Redesigning a minibinder against a Coprococcus SUKH-3 protein

The target is a SUKH-3 domain-containing protein from Coprococcus. Its binding site is built mostly from loops and strands, with exposed hydrophobic side chains set among asparagines and acidic residues.

Target sequence: MNANTKERLIDAGWSLERQIDVDEVIDTLNSRGFLLTDKNIFFLKQYGLLEFELENRNEIFKDIVHKNFNPLKAIGKNLYKESLEYLEDEYDIEGINTVIPIGENDNGNMLILCTGDNVFYGYTDGCLVKYGNTIEEMLDCVIGENIMPEYID

Starting binder, 88 residues: YTKEELIEALINYLIAAIRAVEGGDEEEADKYDKEVMEAIKSADLTEEEKIEGIEIAFAIRDYLKSGDEKLKEYIIKEIEEFRKMLKQ

Folding the sequences together gives this model.
Amino acid sequence: MNANTKERLIDAGWSLERQIDVDEVIDTLNSRGFLLTDKNIFFLKQYGLLEFELENRNEIFKDIVHKNFNPLKAIGKNLYKESLEYLEDEYDIEGINTVIPIGENDNGNMLILCTGDNVFYGYTDGCLVKYGNTIEEMLDCVIGENIMPEYID
Amino acid sequence: YTKEELIEALINYLIAAIRAVEGGDEEEADKYDKEVMEAIKSADLTEEEKIEGIEIAFAIRDYLKSGDEKLKEYIIKEIEEFRKMLKQ
């Protein structure tokens, strides 16, 4: 994990020892039809509910880009398991039917999804990208901005 | 879609967003957002070109929300640079 990724995590309240109570988040996700694995729960206990305000490094236009690992923001009022079922038809990806929403990227333009094995994707209508095959890869992509996401299909 | 049609879709999306910010209806901007995403999917683009197109589309979405004139100027420049990139 790159040093700037770790700095941004720490600034948002992360630590190696971080363990939050996720029972209400899990209950809410379950009520929307999402099933969580132990790997998903591990992620949420350490990284869940973190909020990030990252400065855009574009020298012409400076802006704050908001990101979060908050599943409650990701699901909002209208996202249910059924809302994502068509992904199985559109993408030939192992485990795509297991994805759960865990947060938002790019000021809410992208939904952050992860499979039951914690493979991470960004999704918006008509666009799927891959952020990483591991928590660390996803953090370096989304939070550290050190790795470009992979466009899918 | 062709690379040229993607550029046209992005320009149309920006125009629709400008009109919406100036007191217009957001329905036309929503239409062009979907057209841009379809064009990115179907045009013969490299992976880097697809990600660049997506980033421009997200900047237009952010402009639609904020009305920030500096962001609009940035988007205009980014579309022009993207057009040059696609012609290579």
């Amino acid at each position: 994990m790159n040093a700037n990724t770790k700095e941004r995590l720490i600034d948002a309240g992360w630590s190696l020892e971080r363990q939050i109570d996720v029972d209400e988040v899990i209950d809410t996700l379950n009520s929307r039809g999402f099933l969580l694995t132990d790997k998903n729960i591990f992620f949420l206990k350490q990284y869940g509910l973190l909020e990030f305000e990252l400065e855009n490094r574009n020298e012409i236009f400076k802006d704050i880009v908001h990101k979060n690992f908050n599943p409650l923001k990701a699901i909002g009022k209208n996202l249910y398991k059924e809302s994502l079922e068509y992904l199985e038809d559109e993408y030939d990806i192992e485990g795509i039917n297991t994805v759960i929403p865990i947060g938002e990227n790019d000021n809410g333009n992208m939904l952050i999804l992860c499979t039951g094995d914690n493979v991470f994707y960004g999704y918006t209508d008509g666009c799927l990208v891959k952020y990483g095959n591991t928590i660390e890869e996803m953090l370096d992509c989304v939070i550290g901005e050190n790795i470009m996401p992979e466009y899918i299909d | 879609y062709t690379k040229e049609e993607l550029i046209e879709a992005l320009i149309n999306y920006l125009i629709a967003a400008i009109r919406a910010v100036e007191g217009g209806d957001e329905e036309e901007a929503d239409k062009y957002d979907k057209e841009v995403m379809e064009a990115i999917k179907s045009a013969d683009l490299t992976e880097e070109e697809k990600i660049e197109g997506i980033e421009i589309a997200f900047a237009i979405r952010d402009y639609l929300k904020s009305g920030d004139e500096k962001l609009k100027e940035y988007i205009i420049k980014e579309i022009e640079e993207f057009r040059k990139m696609l012609k290579q």

The binder's helix 3 runs across the site, from target Met148 and Tyr151 to target Asn107 and Asn109. Helix 2 also leans on target Tyr151, while helix 4 meets the target loop carrying Asn58 and Phe61. Every structure and outcome here comes from computation, with nothing measured at the bench. Each mutant is made from, and compared with, the best design so far, called the template.

1. Met37Gln, Lys41Arg, Glu48Met and Leu71Ile together give a far poorer predicted binder. In the template, Leu71 on helix 4 rests against target Phe61, while the other three only graze the target. The mutant cannot be placed reliably, and the loss cannot be assigned to any one replacement.

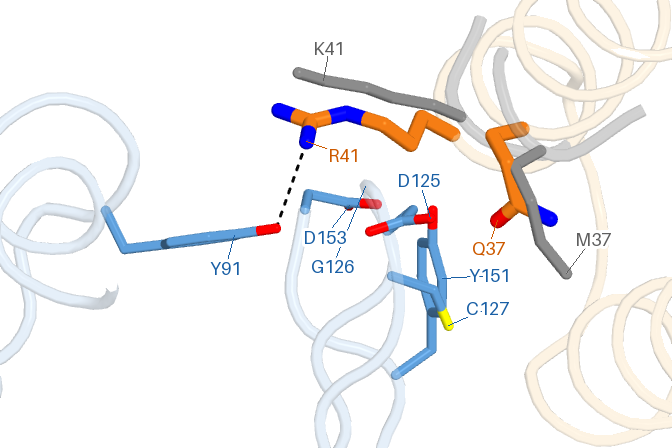
Lys41Arg and Met37Gln, with old side chains in gray, new ones in orange, and target residues including Asp125, Cys127, Tyr151 and Asp153 in blue. Throughout, dashed lines are the polar contacts of just the one model drawn; the text goes by what most predictions agree on, which may be fewer bonds.

2. Ile54Glu is predicted to destabilize the complex severely. Ile54, on helix 3, sits against target Cys127 and Tyr151, and with glutamate there no dependable binding mode emerges. The likely cost is that of forcing a polar group out of water and into a hydrophobic contact.

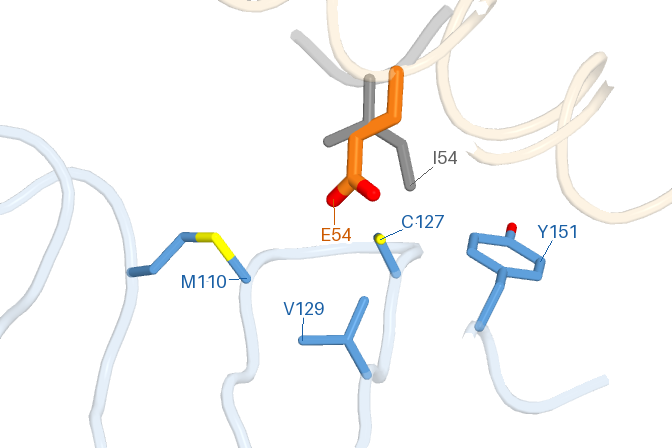
Ile54Glu with target Met110, Cys127, Val129 and Tyr151.

3. Leu71Arg is predicted to strengthen binding, and the mutant becomes the template. Arginine keeps the contact with target Phe61 and adds a salt bridge to target Asp63, so its long stem apparently stands in for leucine while its tip reaches the acid. Elsewhere, binder Lys65 gains a hydrogen bond to target Asn109, and a close approach of like charges between binder Glu47 and target Glu150 is relieved.

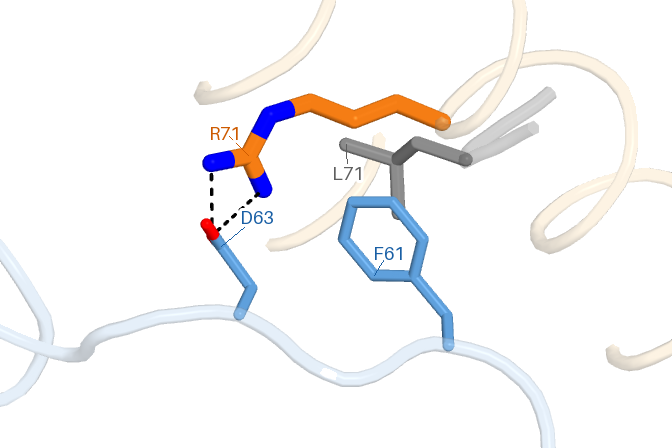
Leu71Arg with target Phe61 and Asp63.

4. Asp33Lys, Glu55Trp, Phe58Tyr and Arg71Val are predicted to diminish binding sharply, leaving no trustworthy model of the complex. In the template, Asp33 and Glu55 have little or no hold on the target, but Phe58 on helix 3 nestles among target Asp106, Asn109, Met110 and Thr124. An added hydroxyl may fit badly there, and valine cannot pair with target Asp63, though these effects are not separated.

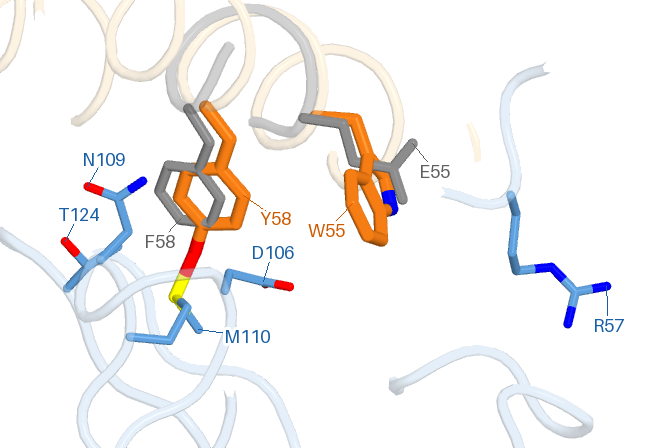
Phe58Tyr and Glu55Trp with target Arg57, Asp106, Asn109, Met110 and Thr124.

5. Glu47Lys makes a better predicted binder and is carried forward. The glutamate, early in helix 3, lies against target Glu150, acid beside acid. Lysine turns that contact into a salt bridge, which probably explains the gain, and binder Ile51 now also reaches target Pro149.

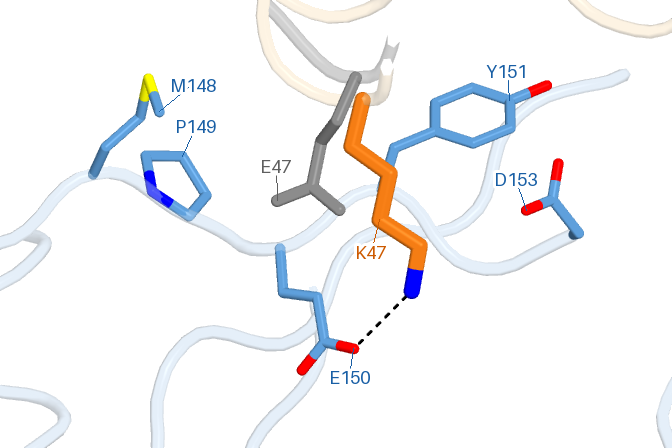
Glu47Lys with target Met148, Pro149, Glu150, Tyr151 and Asp153.

6. With Arg61Ala, Asp62Glu, Lys70Tyr and Arg71Pro, binding is predicted to weaken drastically. In the template, Arg61 hydrogen-bonds to target Thr124 and Asp62 to target Asn107 and Asn109, while binder Lys70 and Arg71 lie against target Phe61. The mutant's placement is uncertain, but alanine cannot make arginine's side-chain bond, glutamate may overreach the asparagines, and proline probably distorts helix 4.

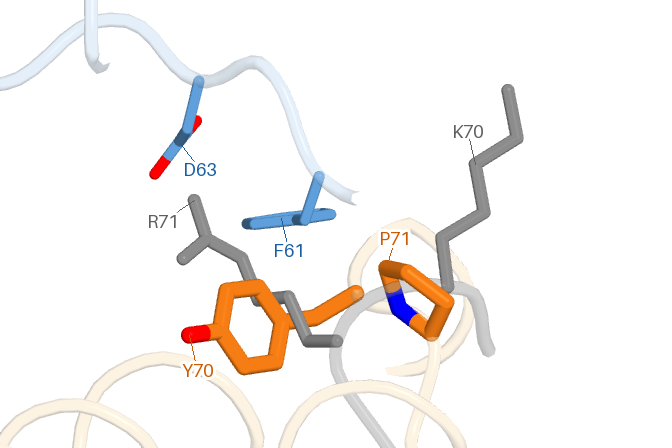
Arg71Pro and Lys70Tyr, overlaid on the template's pose, with target Phe61 and Asp63.

7. The mutant carrying Glu52Lys, Asp68Ser and Arg71Leu is a poorer predicted binder. Position 52 makes no lasting contact either way, and loop residue 68 loses only a glancing touch on target Phe61. Leucine still meets that ring, but the salt bridge to target Asp63 goes, as does binder Lys65's bond to target Asn109. This undoes the gains of mutant 3, making Arg71Leu the likeliest cause.

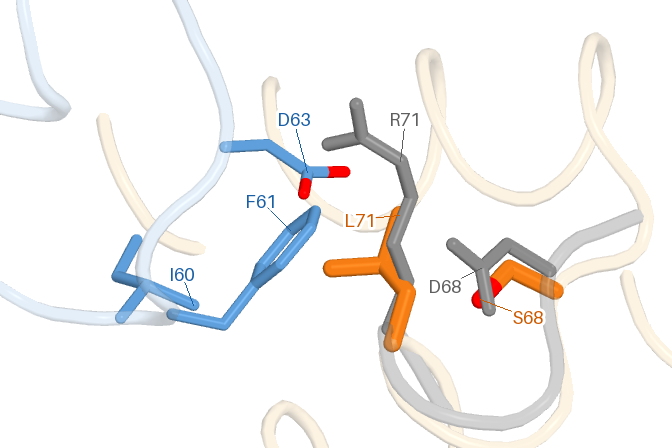
Arg71Leu and Asp68Ser with target Ile60, Phe61 and Asp63.

8. Lys41Tyr, Glu48Tyr, Phe58Tyr and Glu78Asp are predicted to destabilize the complex greatly. The template's Lys41 pairs with target Glu90, its Glu48 leans on target Met148, and its Glu78 merely brushes target Asn58. No reliable structure shows what happens to these contacts. Phe58Tyr is shared with mutant 4, which makes it suspect without isolating it.

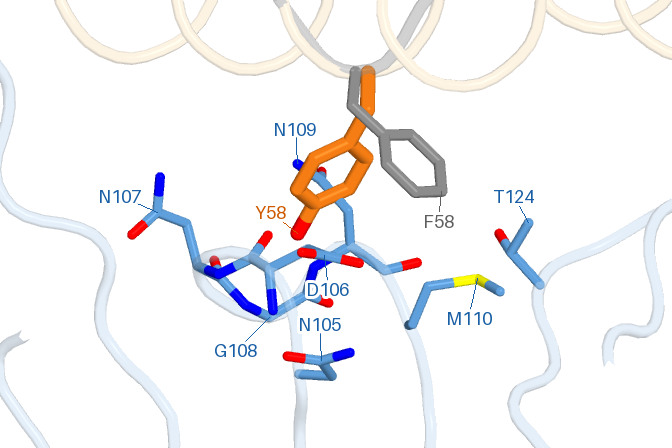
Phe58Tyr, overlaid on the template's pose, with target residues including Asp106, Asn109, Met110 and Thr124.

9. Ile54Asn yields a much poorer predicted binder, again without a credible docked arrangement. Asparagine is neutral, so charge alone is unlikely to explain the earlier result with glutamate. Both suggest that target Cys127 and Tyr151 need a nonpolar partner.

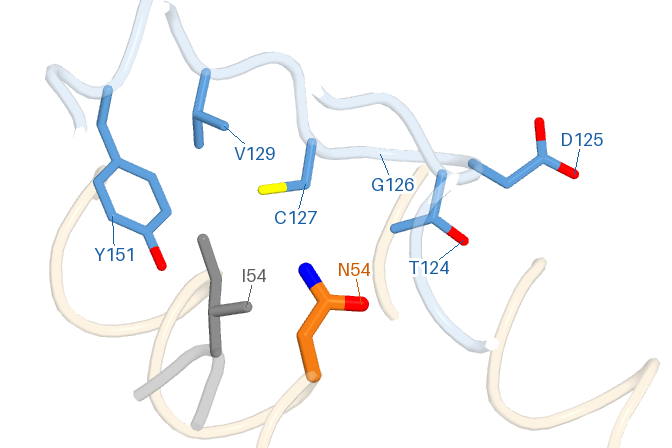
Ile54Asn with target residues including Cys127, Val129 and Tyr151.

10. Combining Lys50Phe, Ile54Val, Phe58Met and Glu78Asp is predicted to diminish binding steeply. The template's Lys50 lies along target Tyr151 and forms a salt bridge with target Asp153, a pairing phenylalanine cannot make. Valine shortens the side chain at 54, and methionine removes the ring at 58. Any of these could matter, but the modelled complex is too uncertain to say which.

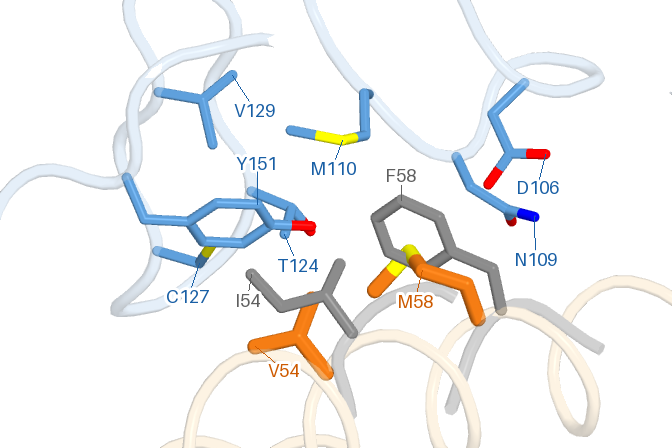
Phe58Met and Ile54Val with target residues including Asn109, Met110, Cys127 and Tyr151.

11. Ile51Tyr, Glu55Lys and Lys70Glu are predicted to boost binding, and all three enter the template. Tyrosine, on helix 3, keeps isoleucine's contacts with target Met148 and Pro149 and trades target Tyr151 for Val129. Position 55 stays clear of the target, position 70 still leans on target Phe61, and binder Glu73 now meets target Ile60. The larger ring may cover its hydrophobic patch better, although the credit belongs to the set.

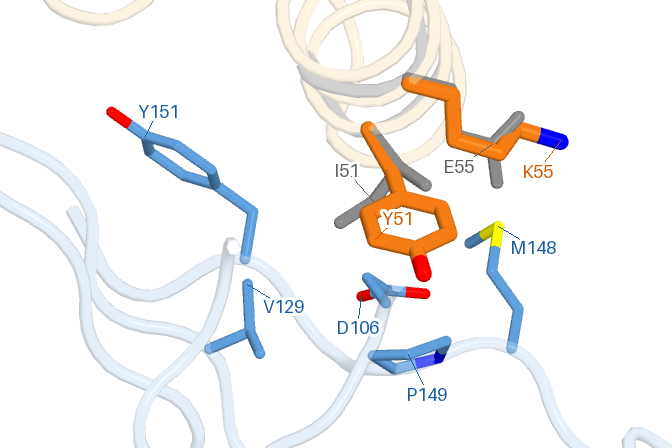
Ile51Tyr and Glu55Lys with target Asp106, Val129, Met148, Pro149 and Tyr151.

12. Arg71Leu alone is predicted to weaken binding. Contact with target Phe61 survives, but the salt bridge to target Asp63 is lost, and binder Glu73 and Lys77 come away from target Ile60. In line with mutants 3 and 7, the charge pair seems to help seat helix 4.

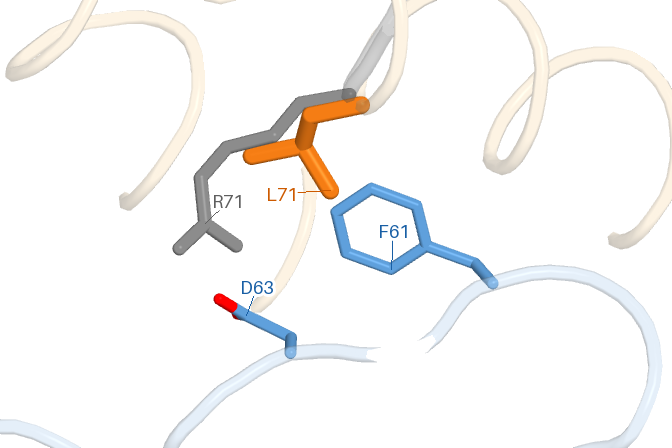
Arg71Leu with target Phe61 and Asp63.

13. Lys47Asn, Glu48Lys and Tyr51Lys produce a far poorer predicted binder. Asn47 gives up the salt bridge to target Glu150, instead hydrogen-bonding to the backbone of target Pro149 and Tyr151. Binder Lys48 only skims target Met148, and Lys51 lies on target Met148 and Tyr151 but misses Val129 and Pro149. Binder Ile40, Glu70 and Glu73 also lose contacts, suggesting a broad loosening that the new bonds do not repay.

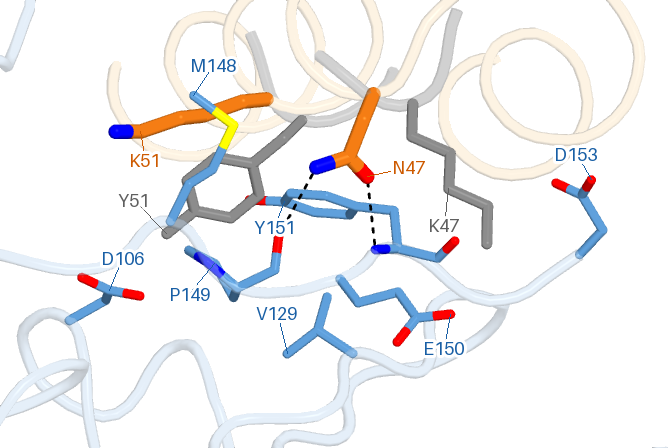
Lys47Asn and Tyr51Lys with target residues including Val129, Met148, Pro149, Glu150 and Tyr151.

14. Glu48Asp leaves predicted binding essentially unchanged, and the template keeps glutamate. Either acid rests against target Met148, so the extra methylene appears unimportant.

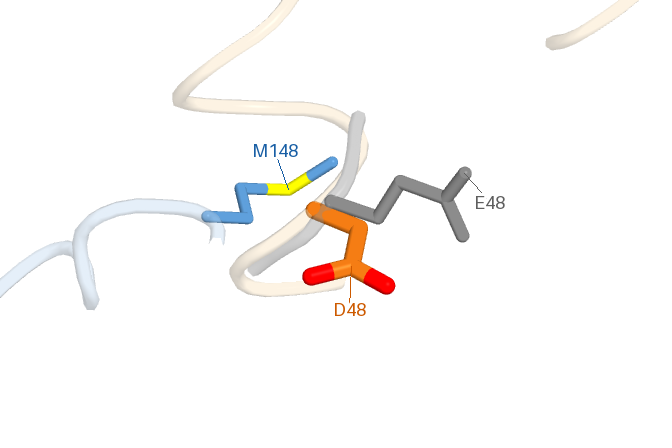
Glu48Asp with target Met148.

15. Ile15Leu, Met37Leu, Thr46Ser and Ile75Ala are predicted to stabilize the complex, and all are kept. Only position 37, on helix 2, is at the interface: methionine just grazes target Asp125 to Cys127, whereas leucine settles against both of those residues. Binder Lys47 adds contact with target Tyr151, and binder Arg61 bonds to the backbone of target Asn109, though binder Asp33 comes near the like charge of target Asp125. Leu37 is a plausible contributor, but the other replacements could act through the binder's fold.

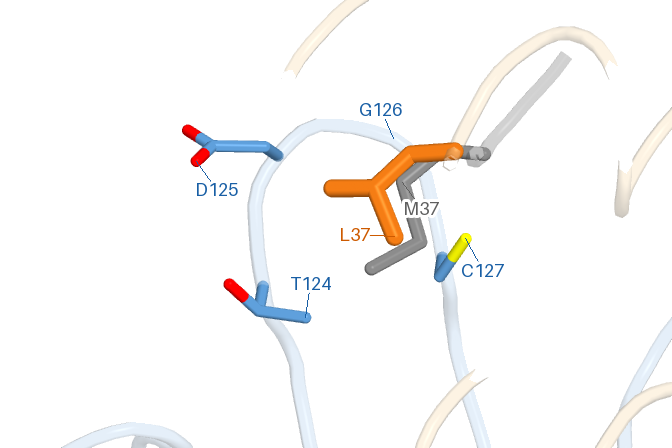
Met37Leu with target Thr124, Asp125, Gly126 and Cys127.

Mutant 15 is the best design overall, a far better predicted binder than the start, with a confidently modelled interface. It carries Ile15Leu, Met37Leu, Thr46Ser, Glu47Lys, Ile51Tyr, Glu55Lys, Lys70Glu, Leu71Arg and Ile75Ala.

Final sequence: YTKEELIEALINYLLAAIRAVEGGDEEEADKYDKEVLEAIKSADLSKEEKYEGIKIAFAIRDYLKSGDEERKEYAIKEIEEFRKMLKQ

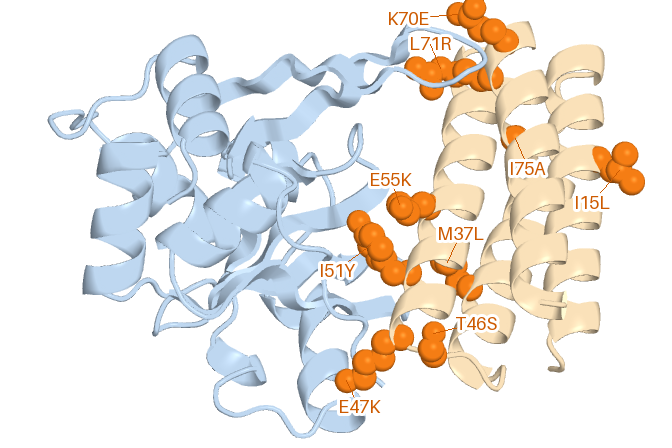
The final complex, with the target in pale blue, the binder in pale orange, and side chains that differ from the start as orange spheres.

The predictions favor a binder with a hydrophobic center. The clearest requirement is a nonpolar side chain at 54, here isoleucine, against target Cys127 and Tyr151. Around it, the best design has aliphatic Leu37 and Ile40 and aromatic Tyr51 and Phe58, while its Arg61, Asp62 and Lys65 supply hydrogen bonds around target Asn109, although none of these is tested alone.

At the rim, the predictions favor long, positive side chains facing the target's acids. Single replacements support Arg71 opposite target Asp63 and Lys47 opposite target Glu150, and binder Lys41, Lys50 and Lys77 follow the same pattern with target Glu90, Asp153 and Glu59. Position 48 accepts either acid. The models argue against a polar residue at 54, glutamate at 47 and leucine at 71, and more tentatively against replacing Phe58 or disturbing its hydrogen-bonding neighbors.